# Mutating an antibody against ribulose-phosphate 3-epimerase

The target is ribulose-phosphate 3-epimerase from Erysipelotrichaceae.

Target sequence: MKISPSIASSNLLKIGEEIERIGNSYDTLHVDIEDGNFVPNITFGFDMLDHLNEYSPKPFSIHLMVCRPEDYILKLSQYNCEYIFIHTGSTKYIRKVLQMIKKNGIKAGIALNPADTIDHLLYLVEDVDAILVMTSEPDMRNNAFEMKLLSKIESIVKKTNVEVWCDGGIGQQEMIKLEKLGVYCCVVGRSLFKQEDPTIFIEKMNIL

Starting antibody Fv, with its heavy chain (HC) and light chain (LC) each numbered sequentially: VH: EVQLQQSGAELVKPGASVKLSCTASGFTSTGSEMHWVKQRPEQGLEWIGRIYPYDGKTKYDPKFQGKATITADTSSNSAYLQLSSLTSEDTAVYYCSRYDLEEDTYYWGQGTLVTVSA VL: DIQMTQSPSSLSASLGGKVTITCKASQDIHDLLAWYQHKPGKGPRLLIHYASKLAPGIPSRFSGSGSGRDYSFSISNLEPEDIATYYCLQEGAYRTFGGGTKLEIK

Co-folded model of the target and the binder:
Amino acid sequence: MKISPSIASSNLLKIGEEIERIGNSYDTLHVDIEDGNFVPNITFGFDMLDHLNEYSPKPFSIHLMVCRPEDYILKLSQYNCEYIFIHTGSTKYIRKVLQMIKKNGIKAGIALNPADTIDHLLYLVEDVDAILVMTSEPDMRNNAFEMKLLSKIESIVKKTNVEVWCDGGIGQQEMIKLEKLGVYCCVVGRSLFKQEDPTIFIEKMNIL
Amino acid sequence: EVQLQQSGAELVKPGASVKLSCTASGFTSTGSEMHWVKQRPEQGLEWIGRIYPYDGKTKYDPKFQGKATITADTSSNSAYLQLSSLTSEDTAVYYCSRYDLEEDTYYWGQGTLVTVSA
Amino acid sequence: DIQMTQSPSSLSASLGGKVTITCKASQDIHDLLAWYQHKPGKGPRLLIHYASKLAPGIPSRFSGSGSGRDYSFSISNLEPEDIATYYCLQEGAYRTFGGGTKLEIK
Repeated sequence: MKISPSIASSNLLKIGEEIERIGNSYDTLHVDIEDGNFVPNITFGFDMLDHLNEYSPKPFSIHLMVCRPEDYILKLSQYNCEYIFIHTGSTKYIRKVLQMIKKNGIKAGIALNPADTIDHLLYLVEDVDAILVMTSEPDMRNNAFEMKLLSKIESIVKKTNVEVWCDGGIGQQEMIKLEKLGVYCCVVGRSLFKQEDPTIFIEKMNIL
Repeated sequence: EVQLQQSGAELVKPGASVKLSCTASGFTSTGSEMHWVKQRPEQGLEWIGRIYPYDGKTKYDPKFQGKATITADTSSNSAYLQLSSLTSEDTAVYYCSRYDLEEDTYYWGQGTLVTVSA
Repeated sequence: DIQMTQSPSSLSASLGGKVTITCKASQDIHDLLAWYQHKPGKGPRLLIHYASKLAPGIPSRFSGSGSGRDYSFSISNLEPEDIATYYCLQEGAYRTFGGGTKLEIK
């Protein structure tokens, strides 16, 4: 199972120590970018991203939760980004933004909120490298994994041949089930950073 | 209700190939992984490999690289095991299994006997 | 590759008794271990997965324990239908069975 630790769930006063504490056996460092408009929270400015880019041993997977994502792509392309995920509701020009991401050598993805339908996935299949399925409401302080979304995840895996990622309330038990459905990568936050030794958590998931 | 039905016994000559089938029925989740397992006469169980039916991605035990090929057909809800360049070492019963997400368990087929005889 | 060393290779016990079977992994497998029952002419039957969790419909007289590299499986109140060969399986990406334990009941 591929793993993307969500750095926003770490001790933000000690981000450097948190990055060292998780080691380097995961696949990407997951960076949530929230503008306070698209979602009701604000995470990181570009000064913080500059420091993360210099310090992170791994490339970024960016979850871009902002209005007007097109305004961010060029700046983000200056970082070591492997993925950028955008929400379909964040722009009227979703295919253009996805192509901007790809033009900069970055894998382009779409993110789906729990209530989002999958019907537009057939339209976008050739424009995306990955789909990020939110398994809890983004930034609503409810981090519990929603088990009823497993049928939606299975349907997405069935309908596409792209990487399927999951984010929201995912611990070890949830990752085991998601792996058996062919989910490519899980974004893990509090369940990882609360561990006394998060490298053990990552080692278990790498065996999967 | 949940069942994995495997194809019938095979008698084949050395050097030939054989393709075994495993058809799932009664599963509410159809995308979960499927596995193939080998048991030689009076021997233990050996894992051959697995497939995710929807994207076709496979993993094999190194001993079966080049010997076994696992495929799936989602329209018939089936997985297949092809064995090539058969030898007497391939005489065995072959089992399929599938993860059931709803029950969080694995169901198994009845097994298929392959006999390789000159 | 992860190797599984299962012991004993065979057991004989009385009805109503208790038996214990062990598996040792070549590396830490983080509780990713299953126990299977296999009877001739039938497919294997999952009894326990994740080291200690009973599969649906499996009686509580079957139990599993252990962590790291060392795992145990027990059957209490042995019944005639428990005559079978039992296997551990590490449940990682590349799965490996133990050598099996043949159980006979006197």

Every structure and every change in binding described here is a computational prediction, and none has been checked by measurement.

## HC T30S and HC Y99E

HC Thr30, in CDR-H1, hydrogen bonds through its backbone to the target's Glu154, while HC Tyr99, in CDR-H3, rests against the target's Lys180. For the T30S/Y99E mutant, we'd expect binding to be much weaker than the starting design's.

No reliable bound structure emerges. Serine could keep a backbone bond, so losing the aromatic ring is the more natural suspect, but this pair cannot separate the two.

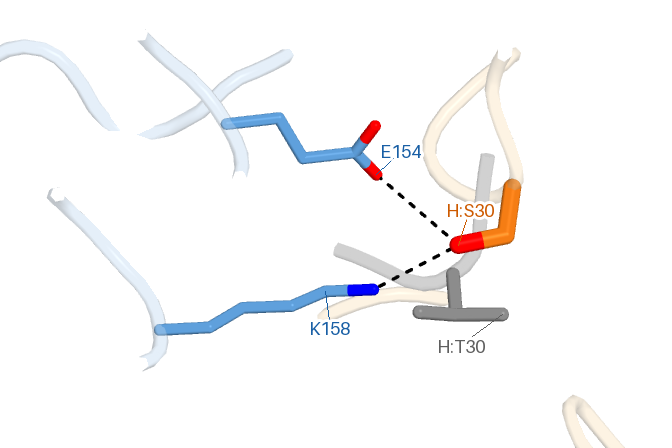
HC T30S near the target's Glu154 and Lys158, with the old side chain in gray, the new one in orange and target residues in blue. These views use one predicted model apiece and draw its polar contacts as dashes; the text follows the consensus of the predictions, so the two can differ.

## HC Y52H and LC H30Y

HC Tyr52, in CDR-H2, hydrogen bonds to the target's Glu179 and lies across Lys180, Leu181 and Gly182. LC His30, in CDR-L1, sits against the target's Glu203 and Lys204. Together, Y52H and H30Y are predicted to enhance affinity, and both are carried forward.

HC His52 keeps a bond to the Glu179 backbone. LC Tyr30 extends its reach to the target's Ile200 and Ile207 and hydrogen bonds to Glu203. A longer ring with a polar tip plausibly suits this partly greasy, partly charged helix, though either mutation could supply the gain.

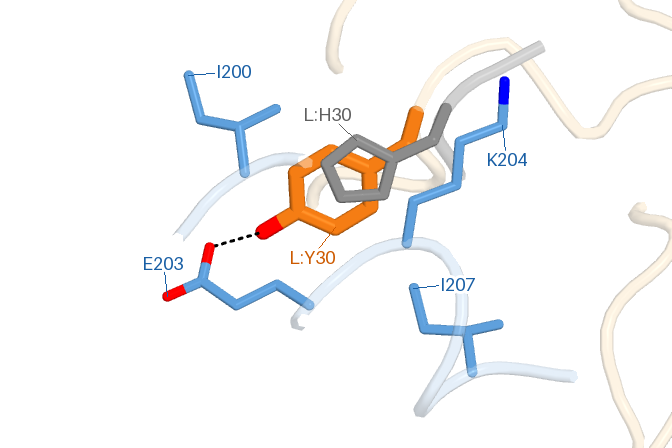
LC H30Y beside the target's Ile200, Glu203, Lys204 and Ile207.

## HC S32R and HC L101W

HC Ser32 only grazes the target's Lys180 and Leu181, and HC Leu101 nestles among its Leu150, Lys177 and Leu181. With S32R and L101W, predicted binding falls far below the best design so far.

The model finds no convincing way to dock this mutant. Both replacements are much larger, so crowding around Leu181 is a reasonable guess.

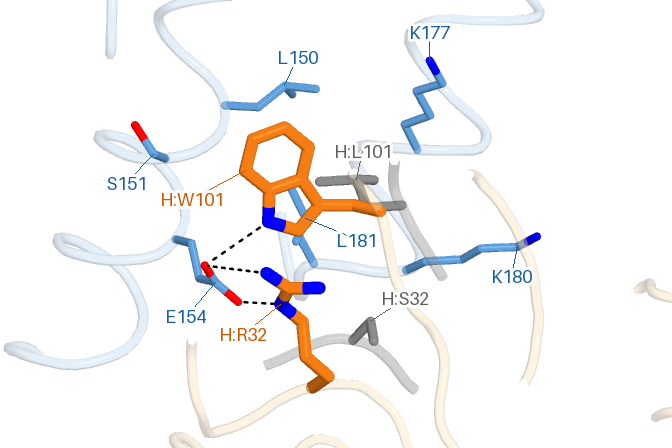
HC L101W and HC S32R with the target's Leu150, Lys177, Lys180 and Leu181.

## HC E33D and HC E102F

HC Glu33 leans on the target's Lys180 and shares a backbone hydrogen bond with it, but also lies near the like-charged Glu179. HC Glu102 touches the target's Met147. We'd expect the E33D/E102F mutant to bind about as well as the best design so far, which stays in place.

HC Asp33 repeats the glutamate's contacts, and HC Phe102 still meets only Met147. With so little changed, both positions may simply be tolerant.

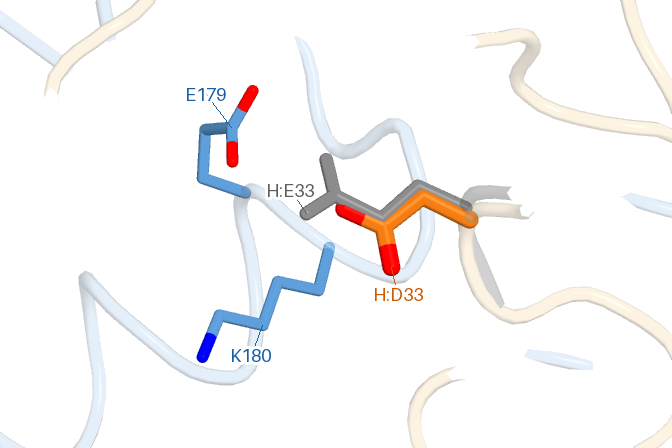
HC E33D next to the target's Glu179 and Lys180.

## HC E33D and HC H52I

E33D returns, at the position facing the target's Lys180, alongside a mutation of HC His52, which bonds to the target's Glu179 backbone and touches Gly182. This pair is predicted to raise affinity, and it becomes the best design so far.

HC Ile52 gives up the hydrogen bond and settles against Lys180, Leu181 and Gly182. Nonpolar packing may suit this helix end better than a polar bond does. The unchanged contacts of HC Asp33 point toward the isoleucine, without proving it responsible.

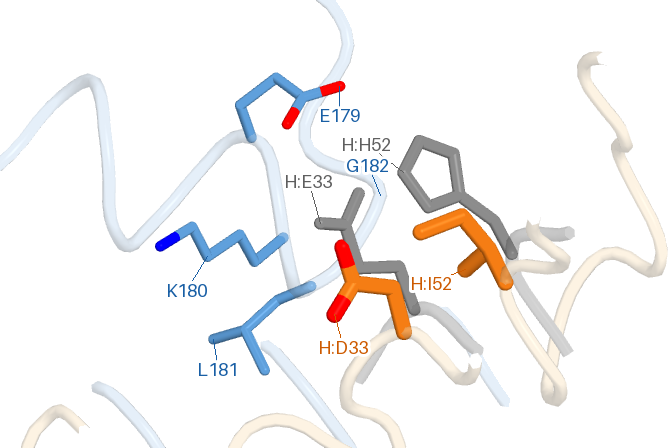
HC H52I and HC E33D alongside the target's Glu179, Lys180, Leu181 and Gly182.

## HC T105N

HC Thr105 belongs to CDR-H3 but makes no lasting contact with the target. With T105N, predicted binding holds steady, and the mutation is not kept.

The asparagine makes no lasting contact either, which probably explains why this swap of small polar residues matters so little.

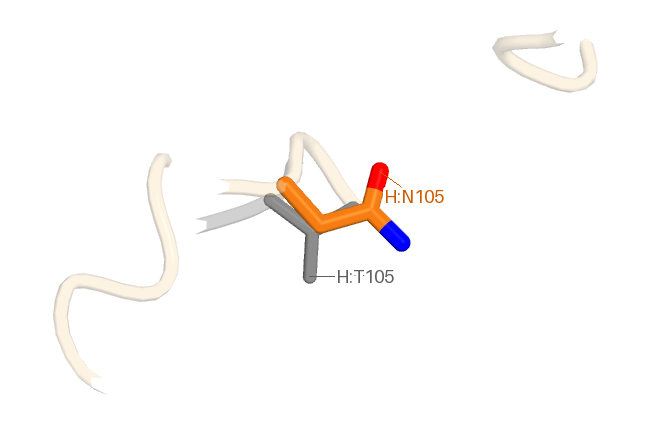
HC T105N, with no target residue close enough to draw.

## HC I52N and HC Y99D

HC Ile52 covers the target's Lys180, Leu181 and Gly182, and HC Tyr99 also presses on Lys180. For the I52N/Y99D mutant, we'd expect binding to be far weaker than that of the best design so far.

The complex cannot be modelled with confidence. Lysine has a long hydrocarbon stem beneath its charge, and two short polar side chains probably cover it poorly.

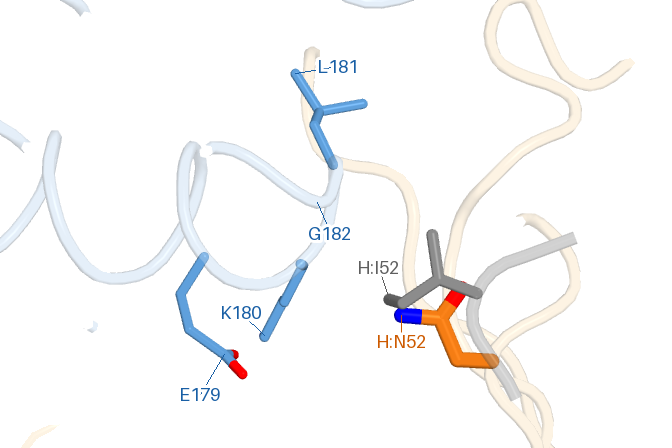
HC I52N by the target's Glu179, Lys180, Leu181 and Gly182.

## HC D104N

HC Asp104, in CDR-H3, lies against the target's Lys177. D104N is predicted to be an affinity-reducing mutation, so the aspartate stays.

HC Asn104 no longer holds on to Lys177, and a new hydrogen bond from HC Tyr106 to the target's Lys180 does not compensate. The two side chains are nearly the same shape, which suggests that negative charge helps here even without a modelled salt bridge.

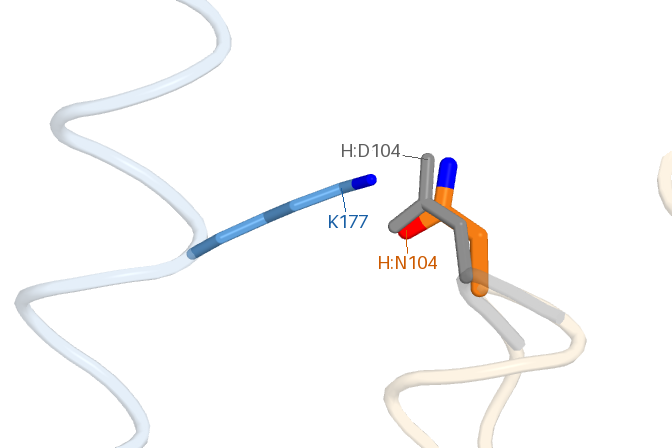
HC D104N and the target's Lys177.

## HC Y54K and LC A93D

HC Tyr54, in CDR-H2, lies along the target's Glu154, Val157 and Lys158. LC Ala93, in CDR-L3, shares a backbone hydrogen bond with the target's Ile207. With Y54K and A93D, predicted binding deteriorates sharply from the best design so far.

There is no trustworthy structure to inspect. Each mutation puts a charge beside a hydrophobic residue, and the new lysine might also repel Lys158, so either could be responsible.

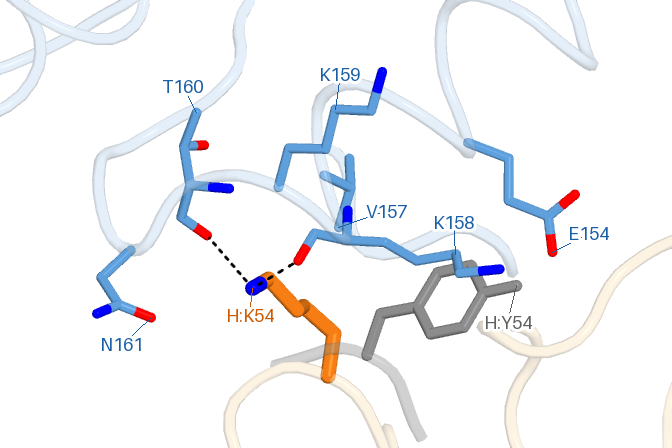
HC Y54K near the target's Glu154, Val157, Lys158 and Lys159.

## HC D55T

HC Asp55, in CDR-H2, just brushes the target's Gly182. We'd expect the D55T mutant to bind more strongly than the best design so far, and it takes over that role.

HC Thr55 lightly touches Val157 as well as Gly182. Elsewhere, HC Tyr99 picks up the target's Lys177 and HC Glu102 meets Met147, while HC Ile52 slips off Leu181. An uncharged residue may sit more comfortably at this nonpolar edge, but such faint direct contacts do not fully explain the gain.

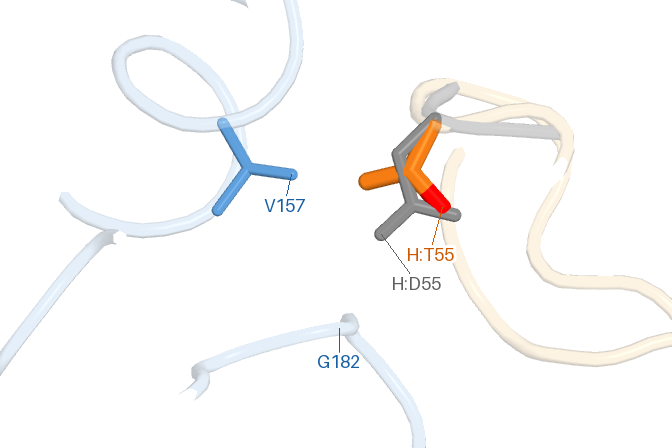
HC D55T beside the target's Val157 and Gly182.

## HC Y54W

HC Tyr54 spans the target's Glu154, Val157 and Lys158. On its own, Y54W is predicted to lower affinity and is set aside.

The tryptophan keeps Val157 and Lys158 but loses Glu154. HC Ile52, HC Tyr99 and HC Glu102 also let go of the target's Lys180, Lys177 and Met147, respectively. The larger ring seems to disturb how the neighboring loops sit.

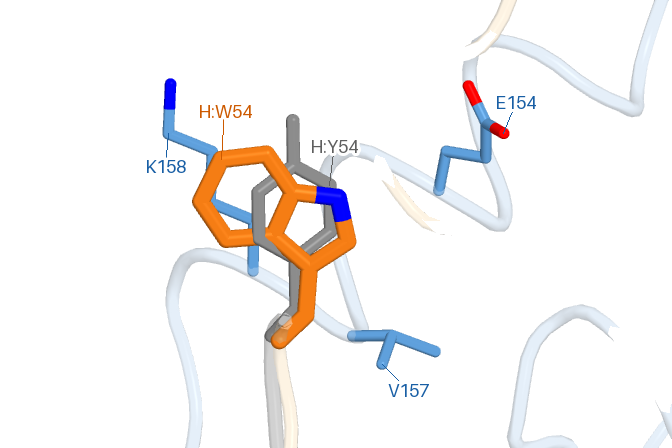
HC Y54W against the target's Glu154, Val157 and Lys158.

## HC I52Y

HC Ile52 now rests on the target's Lys180 and Gly182, and this mutation restores the starting residue. With I52Y, predicted binding drops below the best design so far.

The tyrosine regains its hydrogen bonds to Glu179, and LC Tyr50 bonds to Lys180, yet HC Tyr99 loses the target's Lys177. Extra hydrogen bonds need not pay, since polar groups must shed water to form them. The compact isoleucine may simply fit better.

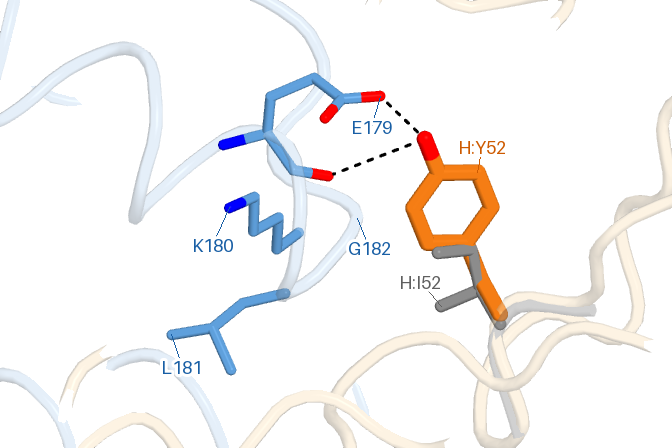
HC I52Y with the target's Glu179, Lys180, Leu181 and Gly182.

## HC D33F and LC Y30R

HC Asp33 holds the target's Lys180 through packing and a backbone bond. LC Tyr30 covers the target's Ile200, Glu203, Lys204 and Ile207, bonding to both charged residues. For the D33F/Y30R mutant, we'd expect much weaker binding than for the best design so far.

No dependable complex is found. Phenylalanine may crowd Lys180, while arginine removes a well-seated ring and brings positive charge near Lys204. Their effects cannot be separated.

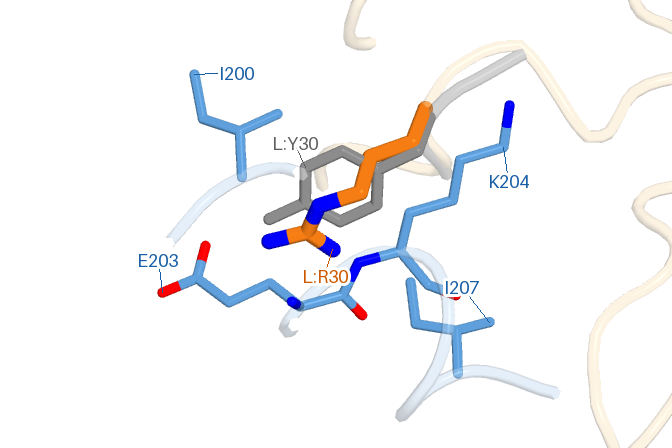
LC Y30R laid onto the earlier design's pose, beside the target's Ile200, Glu203, Lys204 and Ile207.

## HC L101F and HC D104P

HC Leu101 fits among the target's Met147, Leu150, Lys177 and Leu181, with HC Asp104 also on Lys177. The L101F/D104P combination is predicted to reduce affinity.

HC Phe101 keeps the leucine's partners and adds Lys180, but HC Pro104 loses Lys177, and contacts from HC Ile52, HC Tyr99 and HC Glu102 fall away. Removing the aspartate was already unfavorable in D104N, so the phenylalanine need not be the cause.

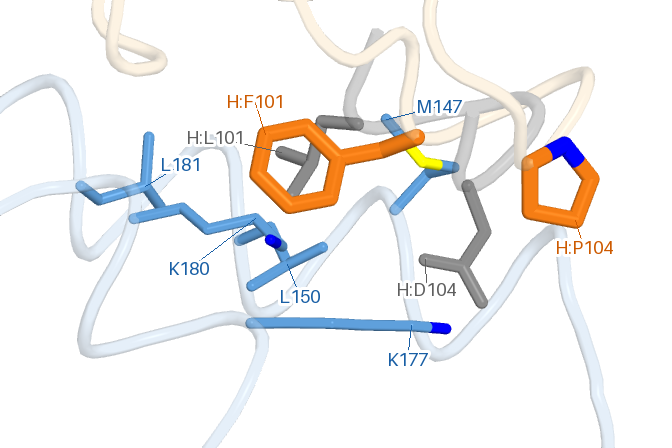
HC L101F and HC D104P among the target's Met147, Leu150, Lys177, Lys180 and Leu181.

## HC Y54W and HC Y99E

HC Tyr54 lines the target's helix from Glu154 to Lys158, and HC Tyr99 touches the target's Lys177 and Lys180. With Y54W and Y99E, predicted binding falls well short of the best design so far.

HC Glu99 forms a salt bridge with Lys180, and HC Trp54 reaches Leu181. However, CDR-H1 loses hydrogen bonds from HC Ser29 and HC Thr30 to Glu154, and from HC Asp33 to Lys180. Y54W alone costs less, which suggests that a salt bridge is a poor substitute for the ring of HC Tyr99.

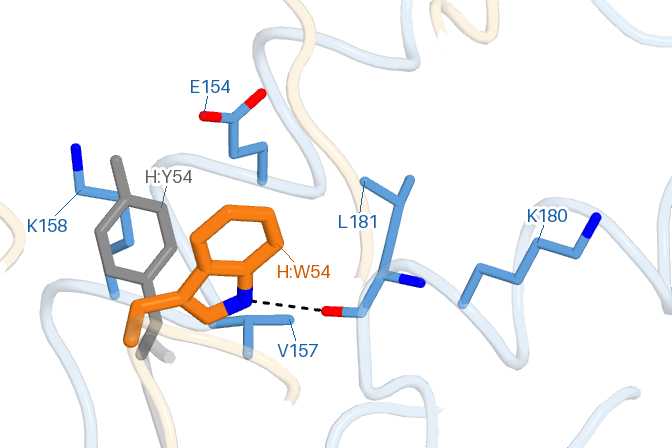
HC Y54W near the target's Glu154, Val157, Lys158, Lys180 and Leu181.

## HC L101K

HC Leu101 occupies the largely hydrophobic patch formed by the target's Met147, Leu150, Leu181 and Lys177. We'd expect the L101K mutant to bind far more weakly than the best design so far.

The lysine finds a salt bridge with the target's Glu154 and a hydrogen bond with Ser151, but keeps only Leu181 of its old partners. HC Tyr99 and HC Asp104 both lose Lys177. The new polar bonds apparently cannot repay the lost packing.

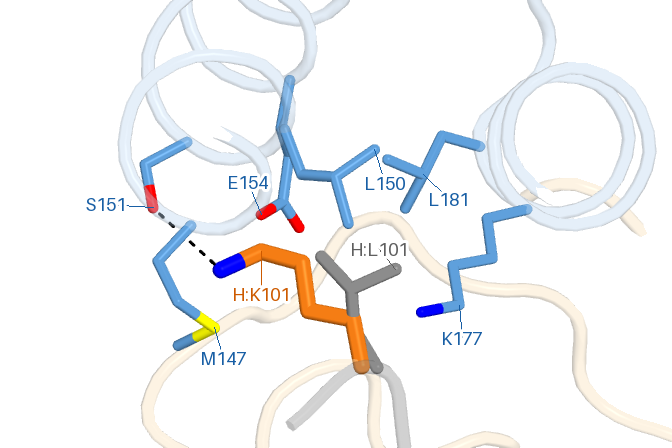
HC L101K with the target's Met147, Leu150, Ser151, Glu154, Lys177 and Leu181.

## The overall best design

The best design carries HC E33D, HC Y52I, HC D55T and LC H30Y. Its interface is modelled with confidence, and it is predicted to bind much more strongly than the starting antibody.

Final sequence: VH: EVQLQQSGAELVKPGASVKLSCTASGFTSTGSDMHWVKQRPEQGLEWIGRIIPYTGKTKYDPKFQGKATITADTSSNSAYLQLSSLTSEDTAVYYCSRYDLEEDTYYWGQGTLVTVSA VL: DIQMTQSPSSLSASLGGKVTITCKASQDIYDLLAWYQHKPGKGPRLLIHYASKLAPGIPSRFSGSGSGRDYSFSISNLEPEDIATYYCLQEGAYRTFGGGTKLEIK

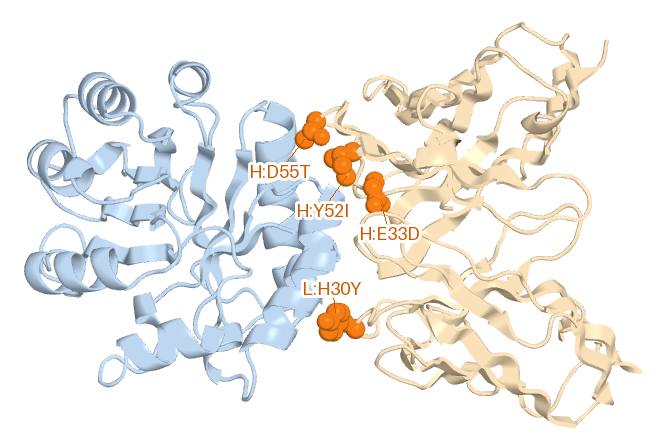
The whole final complex, with the target in pale blue, the binder in pale orange and the side chains that differ from the start as orange spheres.

## What this target wants from a binder

The predictions favor nonpolar packing against the target's helices, including the stems of its lysines. That means leucine at HC 101 for the patch around Leu150 and Leu181, tyrosine at HC 99 for Lys177 and Lys180, and isoleucine at HC 52 for Lys180 and Gly182. Tyrosine is preferred to tryptophan at HC 54, along Val157 and Lys158. Tyrosine at LC 30 covers the helix from Ile200 to Ile207, although its benefit is never isolated.

Among polar residues, the predictions favor aspartate at HC 104 beside Lys177 and uncharged threonine at HC 55. The modelled interface also retains hydrogen bonds from CDR-H1 to Glu154 and Lys180, a salt bridge from HC Arg50 to Glu179, and a backbone bond from LC Ala93 to Ile207. HC 102 and HC 105 appear more forgiving.

The predictions argue against trading a packed leucine or tyrosine for a charge, even when a salt bridge results. Bulky replacements at HC 32 and HC 33 also deserve caution, though they appear only in double mutants.